# Supplementary Note: Side-Chain Changes in a Minibinder to a Bacterial DUF3791 Domain-Containing Protein

Target, a DUF3791 domain-containing protein from Bacteria: MKCWSEEQKALTRTIIRNVDIVAFSFSLTGINKGCTLDHLDGRFGYIKLEDALSDCFRVYEYEHDSLQATYETLELLIEDGWKVST

Starting minibinder, the first parent sequence: PSEAEIERGTEEFLDGLKDYLSPKEHRQFAQFLGQFTPEMLVMMVRKNEEAFKKTMIEAVKRISNALSDAQIERALGSLIQALTAYIEEELANQ

A model of the two together, with the target as the first chain:
């Protein structure tokens, strides 16, 4: 079964648990929607700053802002195949 | 302790950096800080004050290497004090 490396998973935990404001708030390209996420299957999404601050793990599809998934815990988000894009 | 005091703490943080940043760098950091409402800042500190300080130091250092961690943390002091006071008042009123 494919999964992200342990280093990528650890980075994802650190960024989202600590709400790394650089990851959530610096936009080098214009529109900042939150912390972007890559899925093992090629999907591209994001988690909003306010949701991460509230321990609400909702992933939105990047282009259309539709809700893709909601997870009860950060570990379930990671287990489903998401990682931070950085 | 009020949102106005948090906003003053944010302005004092920004002011404390101005002698170390070019005008362009200072405007860039002011724009970055402007994304955060007082409520957002309170939520960040409530979640993890040490993480908040570390990520704010990182944000300044992405713009300029002119300040040490200690200098940035000192500039951040009024904002941390305002946020901490706000949180303490919230707990006292529950």
């Amino acid at each position: 079964m494919k999964c992200w490396s342990e280093e990528q998973k650890a980075l994802t935990r650190t960024i989202i648990r600590n709400v790394d404001i650089v990851a959530f708030s610096f936009s080098l390209t214009g529109i900042n929607k939150g912390c972007t996420l890559d899925h093992l299957d090629g999907r591209f999404g994001y988690i909003k700053l306010e949701d991460a601050l509230s321990d609400c793990f909702r992933v939105y599809e990047y282009e259309h802002d539709s809700l893709q998934a909601t997870y009860e815990t950060l570990e379930l988000l990671i287990e489903d195949g998401w990682k931070v894009s950085t | 302790p009020s949102e106005a005091e948090i906003e003053r703490g944010t302005e004092e943080f920004l002011d404390g950096l101005k002698d170390y940043l070019s005008p362009k760098e200072h405007r860039q950091f002011a724009q970055f800080l402007g994304q955060f409402t007082p409520e957002m800042l309170v939520m960040m500190v409530r979640k993890n004050e040490e993480a908040f300080k570390k990520t704010m130091i990182e944000a300044v250092k992405r713009i300029s290497n002119a300040l040490s961690d200690a200098q940035i943390e000192r500039a951040l002091g009024s904002l941390i004090q305002a946020l901490t006071a706000y949180i303490e008042e919230e707990l006292a009123n529950q």

All structures and outcomes below were computed: each effect is a structure prediction model's score for the interface, and none has been confirmed by experiment.

## The loop at position 36 and the start of helix 4

The first candidate carried Phe36Asn/Lys47Ile. It was a poorer predicted binder than the parent sequence, which was kept. In the parent, binder Phe36, in a loop, packed against target Ile21, Ser25 and Leu49, while Lys47, in helix 3, lay against target Val19 and formed a salt bridge with target Asp55. The model could not place the variant reliably, so its contacts are unknown. Isoleucine has no charge to offer Asp55, which may have contributed, but the two changes were not separated.

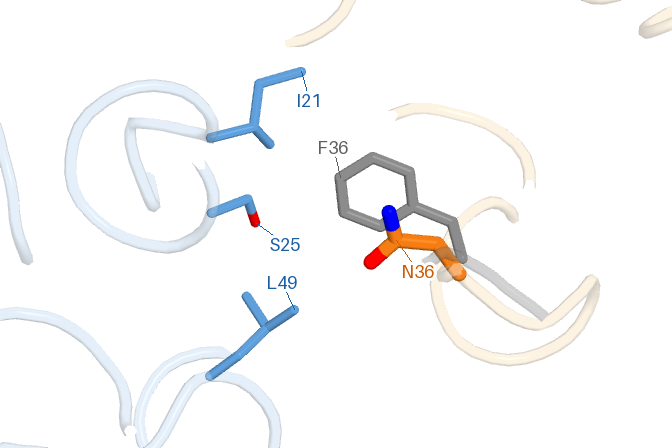
Phe36Asn near target Ile21, Ser25 and Leu49, modelled on the parent's pose, with the old side chain in gray, the new one in orange and the target's residues in blue. Only one of the repeated predictions is pictured each time, with dashes for its possible hydrogen bonds; the text counts only contacts that most of the models share.

The next candidate changed a single residue in helix 4, Ala51Phe. By the score it was far superior, and it became the new parent sequence. Ala51 had touched only target Asn18; Phe51 kept that contact and added target Thr14 and Asp20. The larger aromatic side chain probably covered more of the target surface than alanine's single methyl group could.

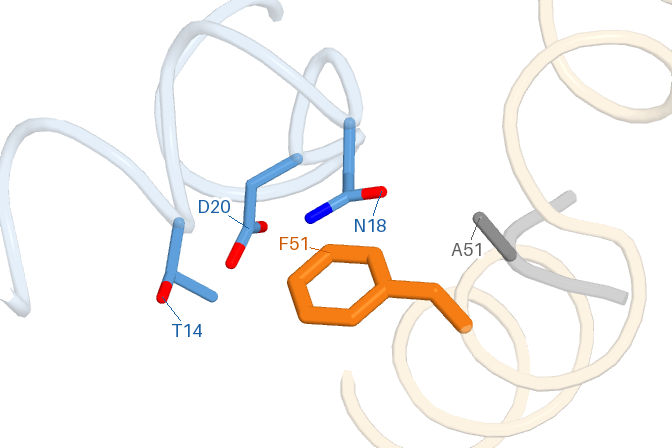
Ala51Phe beside target Thr14, Asn18 and Asp20.

## Helix 3 and the turn into helix 4

Two methionines of helix 3 were then replaced together, as Met40Gln/Met44Val. This candidate was expected to be a stronger binder than the parent sequence, and it was carried forward. Gln40 held the same target neighbors as Met40, Leu49 and Leu53. Val44 kept target Ile21 and exchanged Leu49 for Val19. Elsewhere, binder Phe32 exchanged target Phe26 for Val22, Gln35 gained a contact with target Ser25, and Thr55 lost one with target Asp20. Binder Glu58 also no longer sat close to Asp20, a residue of like charge, and this may have eased some repulsion. The share owed to each change is unknown.

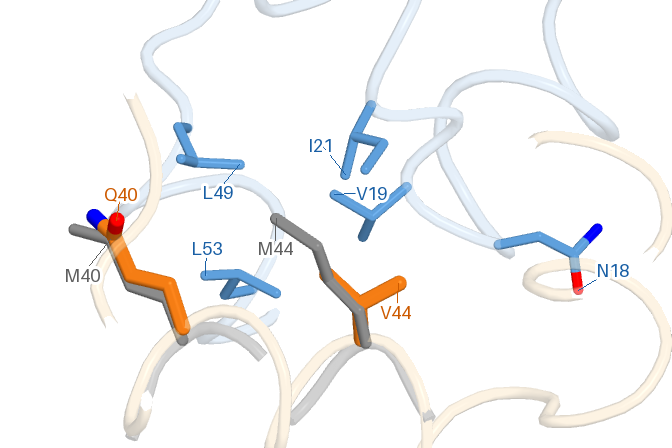
Met40Gln and Met44Val near target Val19, Ile21, Leu49 and Leu53.

Asn48Gly/Phe52Arg altered the loop after helix 3 and the first part of helix 4. The candidate was much less likely to bind, by the model, and was set aside. In the parent sequence, Asn48 hydrogen-bonded to target Asn18 and Phe52 packed on target Ile21. No trustworthy pose was obtained for the variant. Glycine has no side chain with which to replace the asparagine's bond, and arginine brings a charge to an apolar neighbor; either could have contributed.

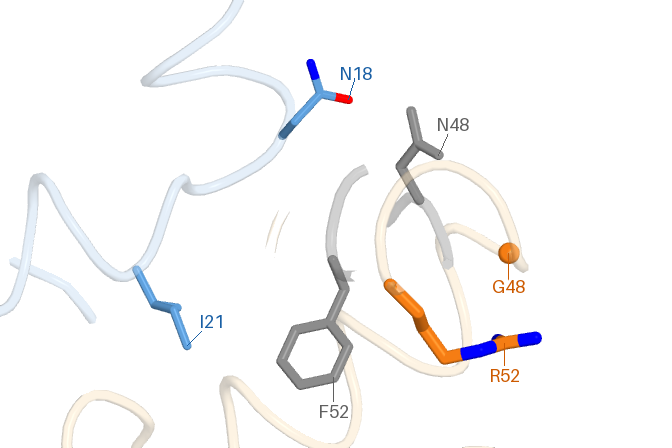
Asn48Gly and Phe52Arg near target Asn18 and Ile21, modelled on the parent's pose.

Phe36Ile/Lys47Tyr returned to two positions already described. It scored as far inferior to the parent sequence, which stayed in place. Phe36 still packed on target Ile21, Ser25 and Leu49; Lys47 now touched target Val19 and Leu53 while keeping its salt bridge with Asp55. The variant's own contacts could not be modelled with confidence. Tyrosine, like isoleucine before it, cannot supply the positive charge facing Asp55, a plausible but unisolated cause.

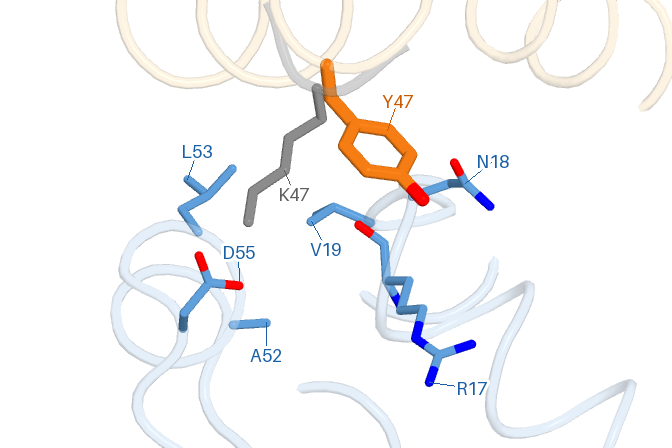
Lys47Tyr near target Val19, Leu53 and Asp55, modelled on the parent's pose.

## Positions 36 and 51 revisited

Phe36Asn was next tried alone. Its predicted binding was about the same as the parent's, and the parent sequence was retained. The phenylalanine's packing on target Ile21, Ser25 and Leu49 gave way to a single hydrogen bond with Ser25. That polar contact may have roughly offset the lost apolar packing.

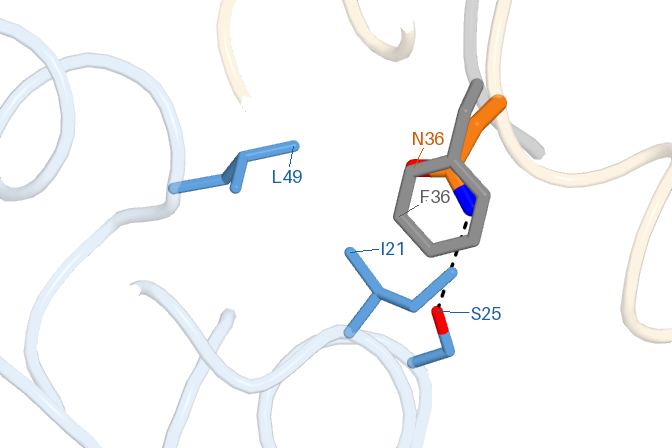
Phe36Asn near target Ile21, Ser25 and Leu49.

Phe51Met, also a single change, gave a far poorer predicted binder and was not adopted. Phe51 had packed on target Thr14, Asn18 and Asp20, whereas Met51 kept only Asn18. The effects spread: binder Phe32 left target Ile21 and Val22 for Phe26, Gln40 lost Leu49, and Glu58 again came close to the like-charged Asp20. Methionine lacks the aromatic ring, which probably mattered here.

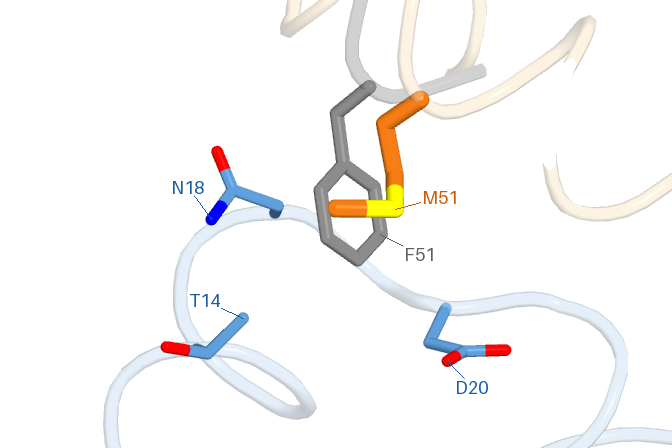
Phe51Met beside target Thr14, Asn18 and Asp20.

With Gln35Ser/Phe51Leu, a helix 2 residue changed alongside position 51. The model rated this candidate much less likely to bind, so the parent sequence stood. Gln35 had packed on target Ser25 and hydrogen-bonded to target Asn32; Phe51 had its three contacts at Thr14, Asn18 and Asp20. The variant's interface could not be resolved. Leucine is smaller than phenylalanine and not aromatic, which may explain part of the loss, while the effect of the serine remains unknown.

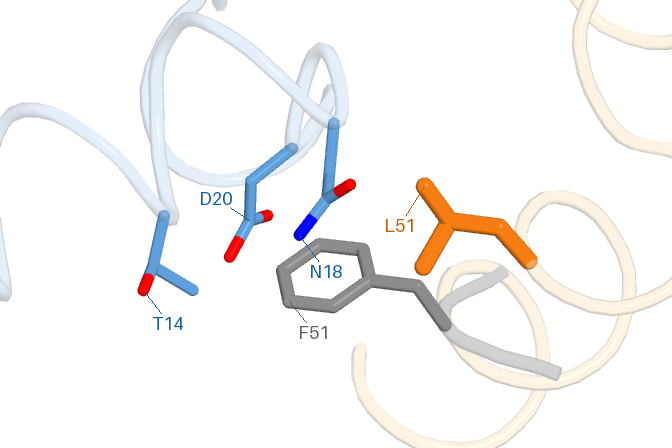
Phe51Leu beside target Thr14, Asn18 and Asp20.

Phe36Trp/Leu41Lys placed a larger ring in the loop and a charge in helix 3. It was expected to be a far weaker binder and was not carried forward. Yet Trp36 made more contacts than Phe36 had, packing on target Val19, Ile21, Phe24 and Leu49 and hydrogen-bonding to Ser25. Leu41 had only grazed target Ile21, and Lys41 held no lasting contact. Binder Thr55 and Arg62 even gained target Ile21 and Phe26, respectively. The contacts do not explain this result.

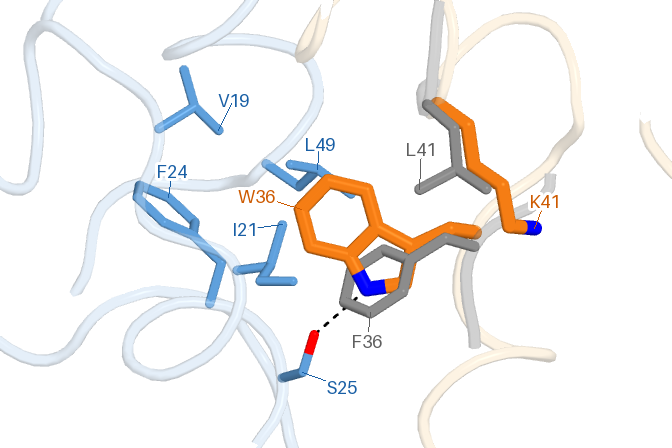
Phe36Trp and Leu41Lys near target Val19, Ile21, Phe24, Ser25 and Leu49.

Phe36Val/Gln40Phe followed, and it too was far inferior by the score, leaving the parent sequence unchanged. Phe36 had packed on target Ile21, Ser25 and Leu49, and Gln40 on target Leu49 and Leu53. Without a dependable pose for the variant, the known contacts cannot show which change did the harm, or why.

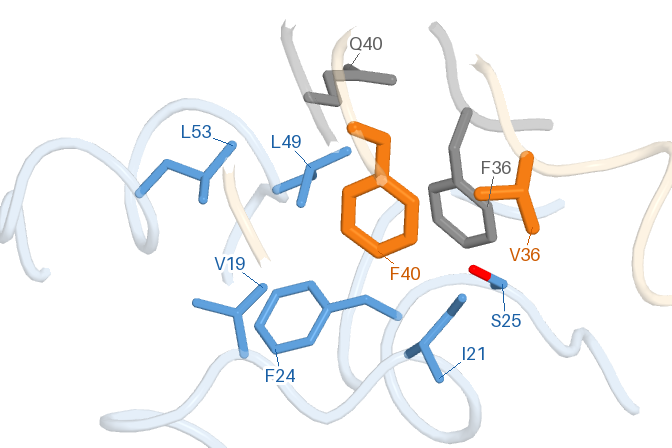
Phe36Val and Gln40Phe near target Ile21, Ser25, Leu49 and Leu53.

## Charged and polar positions on helices 3 and 4

Met43Arg/Glu58Arg introduced two arginines, one in helix 3 and one in helix 4. The candidate was a better predicted binder and became the parent sequence. Met43 had packed on target Leu53; Arg43 kept that contact and added a salt bridge with target Glu50 and a hydrogen bond to target Ser54. Glu58 had held no steady contact, while Arg58 formed a salt bridge with target Asp20. Pairing positive side chains with acidic target residues probably helped, although binder Glu39 now lay near the like-charged Glu50. The two arginines were not tested apart.

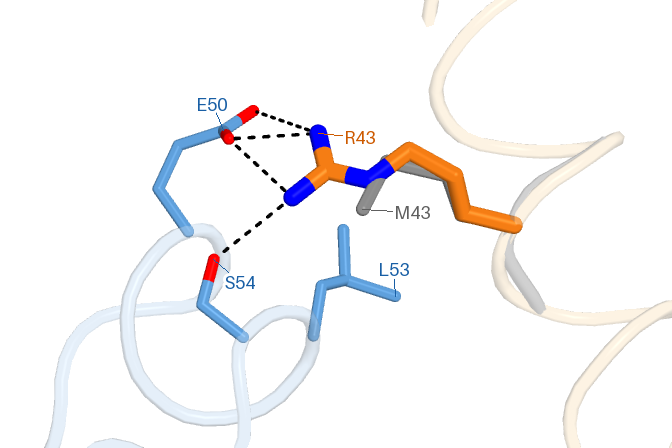
Met43Arg near target Glu50, Leu53 and Ser54.

Arg62His, in helix 4, left the predicted binding essentially unchanged, and the parent sequence was kept. Arg62 had made only a marginal contact with target Val22, and His62 made no lasting one. Little was there to lose, which fits the outcome.

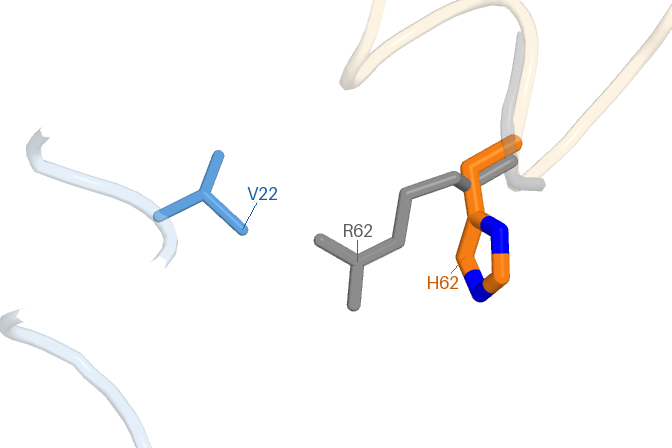
Arg62His near target Val22.

Gln40Asn/Thr55Gln was a poorer predicted binder than the parent sequence and was dropped. In the current parent, Gln40 hydrogen-bonded to target Glu50 and packed on Leu53; Asn40 kept only Leu53. Thr55 had packed on target Val22, whereas Gln55 packed on Asp20 and Ile21 and hydrogen-bonded to Asp20. Among other shifts, binder Phe32 lost Val22 and Lys47 exchanged Leu53 for Asn18. With gains and losses so mixed, the contacts do not settle the cause.

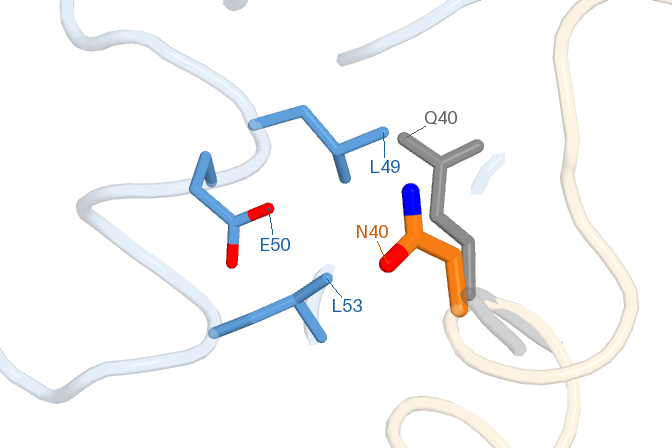
Gln40Asn near target Leu49, Glu50 and Leu53.

Gln40Ile/Lys47Arg performed about as well as the parent sequence in the predictions, and no replacement was made. Ile40 only skimmed target Leu49 and Leu53 and lacked the bond to Glu50. Arg47 kept the salt bridge with Asp55, packed on Asn18 and Val19, and hydrogen-bonded to the target's backbone at Arg17, Ala52 and Leu53. Binder Gln35 meanwhile lost its bond to target Asn32 but gained one to the backbone of Ser25. Keeping a positive charge at position 47 may have helped balance the losses.

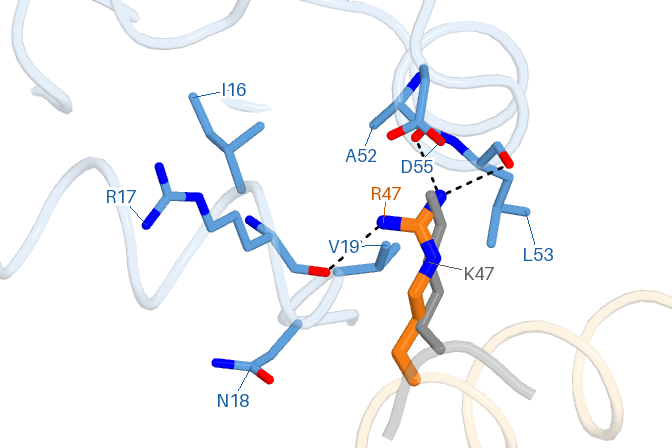
Lys47Arg near target Arg17, Asn18, Val19, Ala52, Leu53 and Asp55.

Val44Lys/Arg58Val was expected to be a far weaker binder, and the parent sequence remained. Val44 had packed on target Val19 and Ile21, and Arg58 had paired with target Asp20. The new contacts could not be assigned. The swap set a charge against apolar residues and removed one facing an acid, so both changes are plausible contributors.

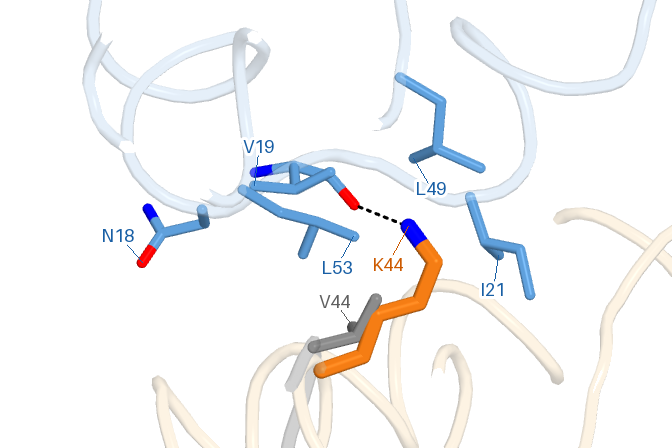
Val44Lys near target Val19 and Ile21.

Val44Lys/Phe51Lys put lysines in helices 3 and 4. By the model it was far less likely to bind than the parent sequence, and it was not adopted. The parent's Val44 packed on target Val19 and Ile21, and its Phe51 on Thr14, Asn18 and Asp20. No confident arrangement emerged for the lysines. Losing two uncharged packing side chains is a reasonable explanation, though their shares are unknown.

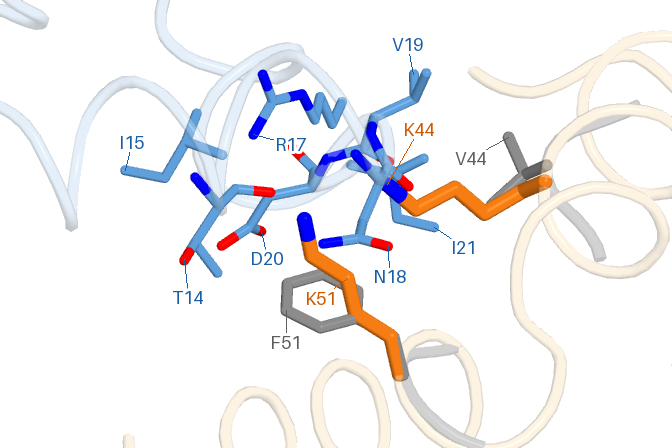
Val44Lys and Phe51Lys near target Thr14, Asn18, Val19, Asp20 and Ile21, modelled on the parent's pose.

## The complete interface

The best design overall was the parent sequence established by Met43Arg/Glu58Arg, which also carried Met40Gln, Met44Val and Ala51Phe. It was a far better predicted binder than the starting design.

Final design: PSEAEIERGTEEFLDGLKDYLSPKEHRQFAQFLGQFTPEQLVRVVRKNEEFFKKTMIRAVKRISNALSDAQIERALGSLIQALTAYIEEELANQ

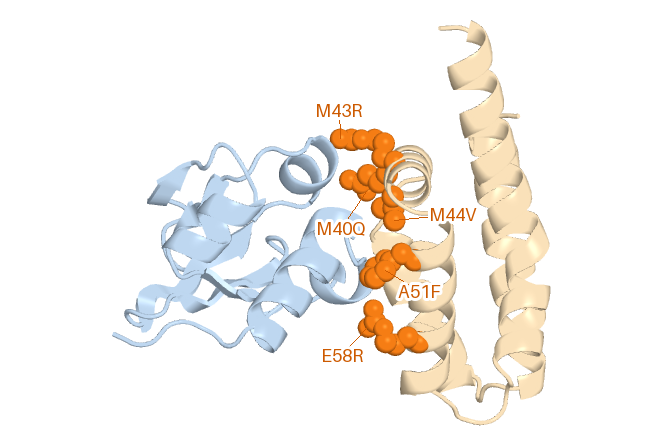
The whole final complex, with the target in pale blue, the binder in pale orange and the side chains that differ from the start as orange spheres.

## What this target wants from a binder

The predictions most clearly favor phenylalanine at binder position 51, against target Thr14, Asn18 and Asp20. Alanine and methionine were each far poorer there in single-change comparisons, and leucine and lysine appeared only in paired candidates that also fared badly.

At position 44, the predictions favor a compact apolar side chain such as valine against target Val19 and Ile21; lysine is best avoided, though it was never tested alone. Position 47 appears to need a positive charge facing target Asp55, since arginine was tolerated in a pair while isoleucine and tyrosine appeared only in poorer ones. Arginines at 43 and 58, facing target Glu50 and Asp20, were favored together. Asn48 and Phe52 seem worth keeping, but which matters more is unknown.

Other positions look more permissive or remain unclear. Asparagine matched phenylalanine at position 36, and histidine matched arginine at 62. Glutamine at 40 served well without proving essential. The separate effects of changes at 35, 41 and 55 are unresolved. Overall, the predictions favor a broad aromatic contact near Asn18, apolar packing on Val19 and Ile21, and positive charges opposite the target's acids.